Designing a minibinder for a nicotinamide-nucleotide adenylyltransferase

How can a small protein grip a surface that mixes charged side chains, aromatic rings and exposed loop backbone? Covering a ring can be favorable, but a polar group stripped of water needs a new partner. Here a 63-residue minibinder meets that problem on nicotinamide-nucleotide adenylyltransferase from an unclassified member of the Parcubacteria group. Every structure and binding effect described is computed, not measured.

Target sequence: MPAIFIGRFQPLHKGHLKAIKWLFKKEKEILIVIGSIDKSSMRNNLFSFSERKNMIERTLSTANIKNYKIYGVKDYSNDIFWAKKVLRMAKLLPKEAIVYTQNPWTADCFKKIKVKVKSHPLFFNRLSATQVRRKIVENKKWENLVPKTVFDFLVKINGEKRIKALPSRATSTKVL

Starting binder sequence: MLLLFAPPRARSPEEALALAVEAYKDDFFDESGNPKSDEEVAASLRRGHQVYREGGAYYFEDS

All substitutions are in the binder, and each design is built from and compared with the best design so far.

In the starting binder, L4 makes a backbone hydrogen bond to target R134, and Y24 rests against target R169. Binder R46 forms a salt bridge with the target's D79, makes a backbone hydrogen bond to its N103 and leans on its W105. What do L4W, Y24E and R46A do together?

Prediction: The design is predicted to bind much more weakly and is dropped. It has no reliable modelled placement. Losing the arginine side chain is a plausible cause, but the substitutions cannot be separated.

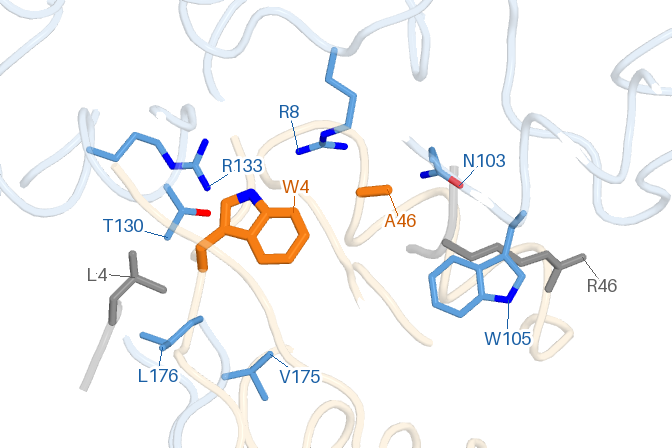
L4W and R46A overlaid on the earlier pose near target N103, W105 and R133, with old side chains gray, new ones orange and target residues blue. These views use one predicted model apiece and draw its polar contacts as dashes; the text goes by what most predictions agree on, which may be fewer bonds.

Binder S44, in the second helix, touches and hydrogen-bonds to target D75. What happens when S44K is combined with L4F, beside target R134?

Prediction: The calculation disfavors the pair, and the starting design stays. Lysine might seem a natural partner for aspartate, but no dependable pose emerges to show what either new residue does.

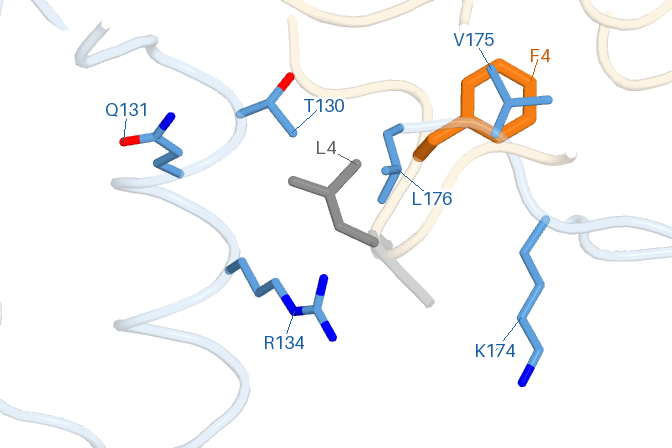
L4F overlaid on the earlier pose near target T130, Q131 and R134.

Binder M1, at the chain's tip, only grazes the target from L166 to R169. How does M1F fare?

Prediction: It is predicted to boost binding and is carried forward. The contacts do not explain why: F1 finds no lasting partner, and binder L4, P8 and Y24 lose their respective interactions with target R134, T173 and R169.

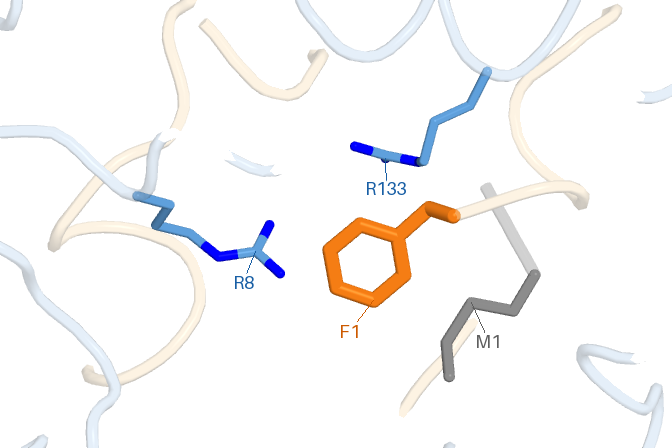
M1F near target R8 and R133, with the earlier binder overlaid on the new pose.

Binder Y24, in the first helix, now has no consistent contact with the target. What follows from removing its hydroxyl with Y24F?

Prediction: This design is predicted to bind more tightly and becomes the best design so far. F24 lies against target R169, which also gains a backbone hydrogen bond from binder A23 and a salt bridge with binder D27. Binder F28 meets target M42. The less polar ring may settle more easily along the arginine, helping to position its neighbors.

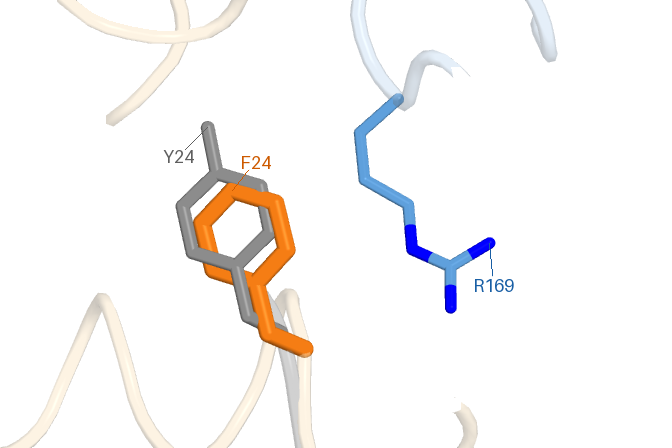
Y24F beside target R169.

Binder D27 pairs with target R169, while the terminal S63 hydrogen-bonds through its backbone to target H13 and A129. What is the effect of D27E with S63F?

Prediction: Together they are predicted to diminish binding, so neither is kept. F63 retains those backbone bonds and nestles against target F5, H16, H120 and L122. However, E27 trades the salt bridge for a backbone bond to target R43, and binder E31 loses its pairing with target K74. The lost charge pairs may outweigh the added packing.

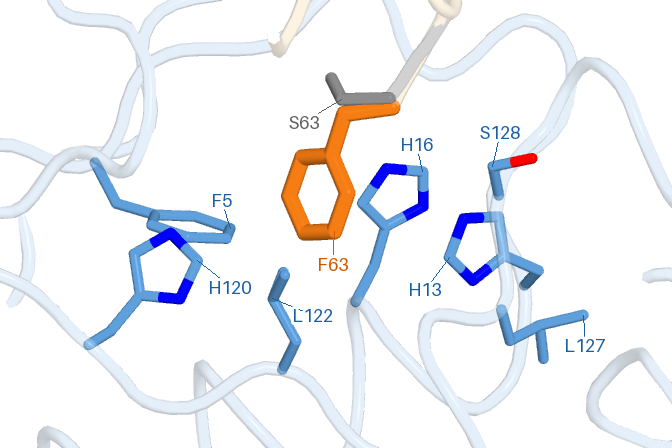
S63F among target F5, H13, H16, H120 and L122.

On the binder's first strand, V51 touches target P104 and W105. On its second, E61 forms a salt bridge with target R126, hydrogen-bonds to S128 and touches T130. How do V51P and E61D fare?

Prediction: The pair is favored by the calculation, and both are kept. The new residues hold the same partners, while binder F24 gains contact with target K174 and L176, and binder H49 also reaches L176. A rigid proline and a shorter acid may hold these contacts with less freedom to lose, though neither is tested alone.

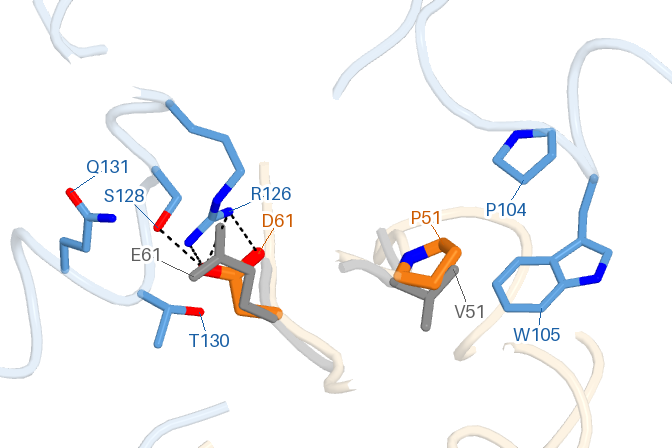
V51P and E61D with target P104, W105, R126 and S128.

In a binder loop, F28 brushes target S41 and N44, and D30 has no regular partner. Binder Y52, on the first strand, lies against target R126. What do F28S, D30Q and Y52E do?

Prediction: The combination is predicted to be severely damaging and is discarded. No trustworthy pose is found. Removing the aromatic rings could cost packing at the interface or within the binder.

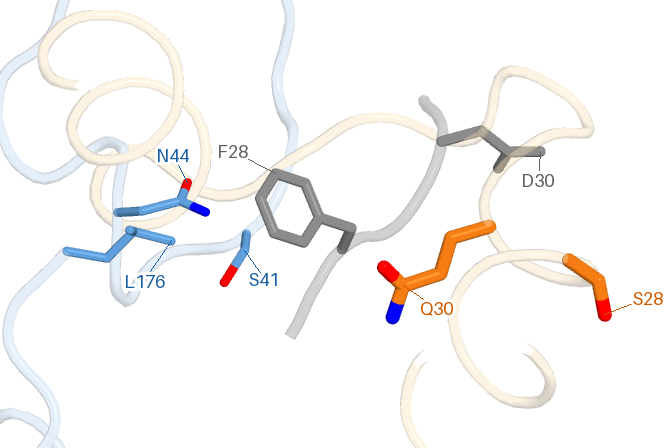
F28S and D30Q overlaid on the earlier pose near target S41, N44 and L176.

Binder G55 sits in a loop without a stable target contact. Does G55N matter?

Prediction: It is predicted to be tolerated, leaving binding about the same, and is not adopted. Asparagine finds no partner either, which probably explains the indifference.

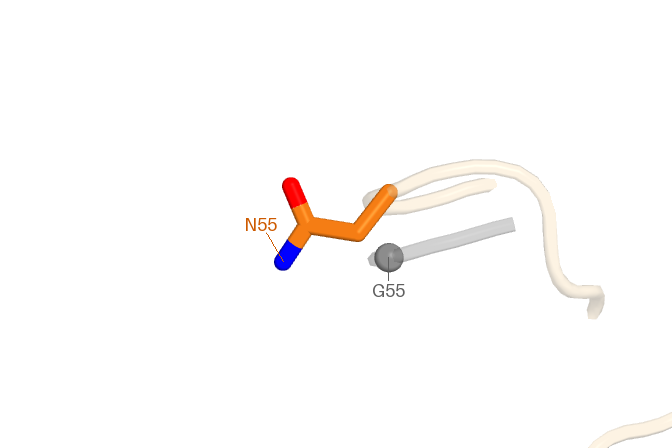
G55N, with no target residue near enough to be drawn.

From the binder's second helix, R47 forms a salt bridge with target D79, hydrogen-bonds to the backbone of target Y76 and S77, and rests on target D75 and W82. Binder P51 touches target P104 and W105. What comes of R47F with P51Y?

Prediction: The calculation strongly disfavors this design, and it is set aside. Its placement is uncertain. Phenylalanine cannot supply arginine's charge or side-chain hydrogen bonds, although the bulky tyrosine may also contribute.

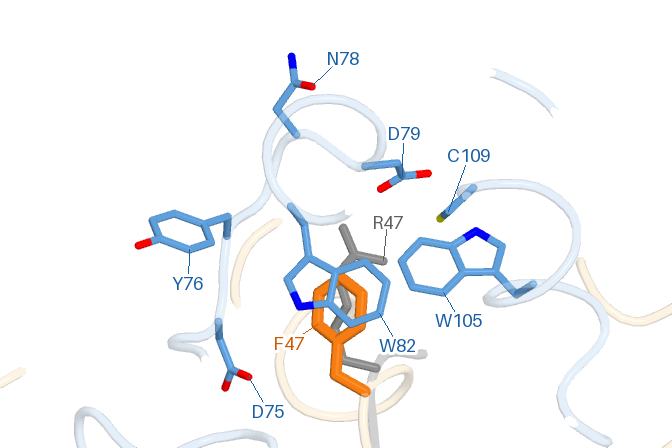
R47F near target D75, Y76, D79 and W82.

Binder E14, in the first helix, only skims target W105. What if E14P accompanies R47K, which changes the arginine engaging target Y76, S77 and D79?

Prediction: Much weaker binding is predicted, again without a reliable pose, and neither substitution is kept. Lysine preserves the charge but lacks arginine's flat array of hydrogen-bond donors, while proline can disturb a helix. Either could be responsible.

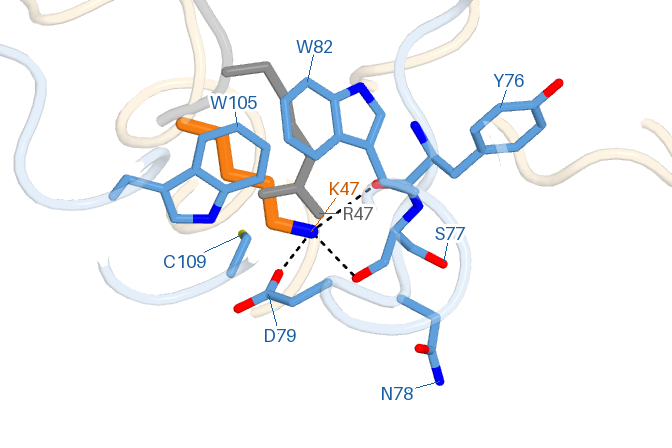
R47K near target Y76, S77, D79 and W82.

Binder D62, on the second strand, forms salt bridges with target R8 and R133, and its backbone bonds to that of target A129 and T130. How does the similarly sized leucine of D62L fare?

Prediction: It is predicted to diminish binding greatly, so aspartate stays. L62 makes backbone hydrogen bonds to target T130 and R133, but the salt bridges vanish, the binder shifts, and its F24 and H49 leave target L176. Despite new contacts elsewhere, the result suggests that a negative charge between these arginines anchors the strand.

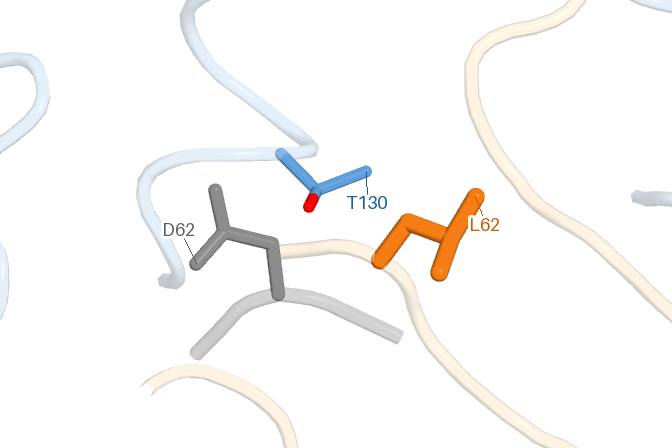
D62L near target T130, with the earlier binder overlaid on the new pose.

Binder F1 has no lasting partner, A23 now makes a backbone hydrogen bond to target K174, and binder Q50 touches target Q102 and N103. What do F1M, A23E and Q50T do together?

Prediction: They are predicted to be advantageous and give the best design so far. E23 forms a salt bridge with target K174, T50 still touches target N103, and the restored M1 stays unengaged, while binder F60 loses contact with target W105. The new charge pair and threonine's preference for strands are both plausible contributors, but neither is isolated.

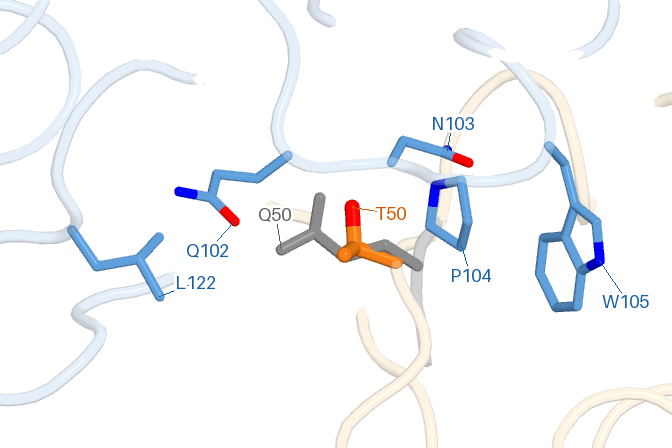
Q50T near target Q102, N103, P104 and W105.

Binder L17, in the first helix, lies against target W105. What is the effect of L17G?

Prediction: The design is predicted to bind far more weakly, and leucine is retained. Glycine loses the tryptophan contact, and binder F24 comes away from target K174 and L176. Lost nonpolar packing and a more flexible helix probably both matter.

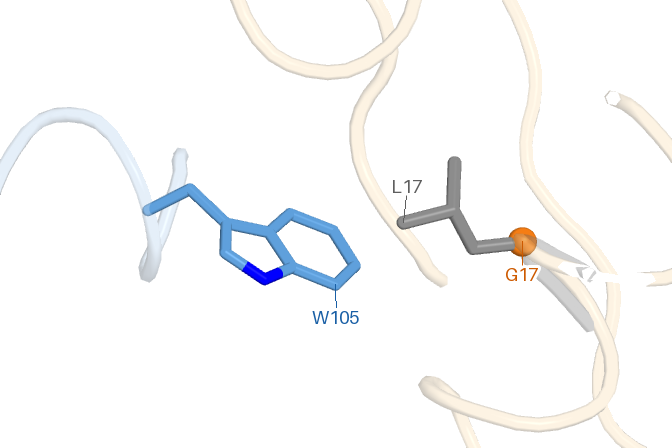
L17G beside target W105.

Binder L4 now rests on target R134. In the binder's helices, P13 and E40 make only glancing contact with target W105 and S77, respectively. How do L4D, P13K and E40D fare?

Prediction: Computed binding is essentially unchanged, and the set is not carried forward. K13 lies against target P104 and W105, and D40 hydrogen-bonds to target S77, but D4 hardly reaches R134. Gains and losses may cancel, or each may be small.

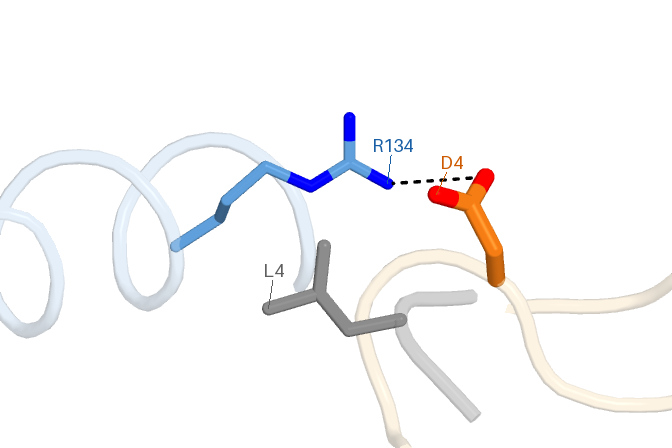
L4D near target R134, with the earlier binder overlaid on the new pose.

What does P13K do alone, replacing the proline that grazes target W105?

Prediction: The calculation neither favors nor disfavors it, so proline stays. Lysine again touches target P104 and W105, and binder E31 meets target D38. These added contacts apparently contribute little overall.

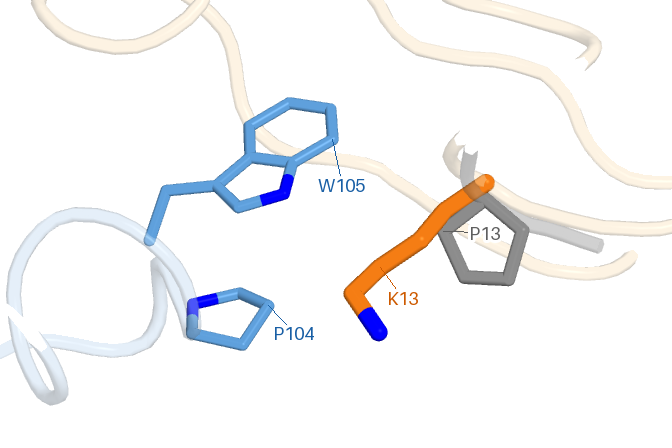
P13K beside target P104 and W105.

What happens when L4A shortens the binder leucine resting on target R134?

Prediction: The substitution is predicted to be tolerated, with no real change, and is not adopted. Alanine loses the contact, suggesting that this packing is dispensable.

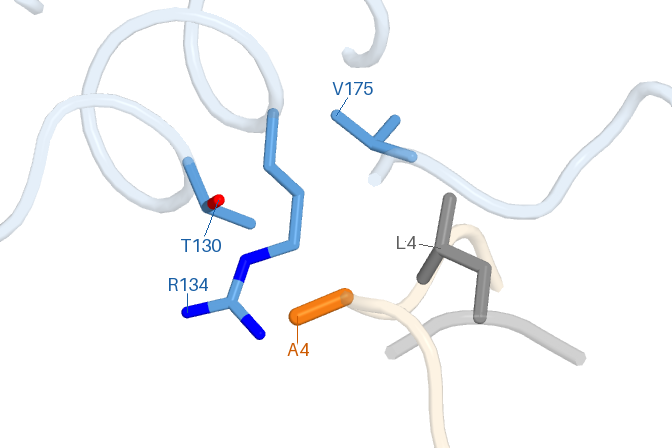
L4A near target T130, R134 and V175, with the earlier binder overlaid on the new pose.

The best design overall carries A23E, Y24F, Q50T, V51P and E61D, with position 1 back to methionine. It is predicted to bind much more tightly than the starting design, and its interface is modelled with confidence.

Final binder sequence: MLLLFAPPRARSPEEALALAVEEFKDDFFDESGNPKSDEEVAASLRRGHTPYREGGAYYFDDS

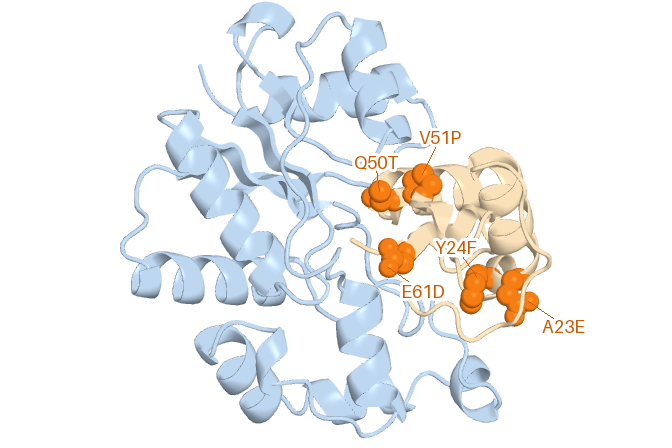
The final complex, with the target pale blue, the binder pale orange and side chains that differ from the start as orange spheres.

For this target, the predictions most clearly favor aspartate at binder position 62, between target R8 and R133, leucine at 17 against target W105, and phenylalanine over tyrosine at 24, beside target R169, K174 and L176. Single substitutions support each. Combined substitutions suggest, less certainly, keeping arginine at binder position 47 for target D79 and the nearby backbone, acids at 23, 27 and 61 for target K174, R169 and R126, and compact threonine and proline at 50 and 51 along target N103 to W105.

The predictions disfavor making binder position 62 nonpolar or stripping the side chain from 17, as well as the combinations that replace binder R46, R47, or F28 and Y52. Binder positions 4, 13 and 55 accept at least some changes. Extra contacts alone do not reliably improve predicted binding, so the calculations favor preserving matched charges and the nonpolar cover of target W105.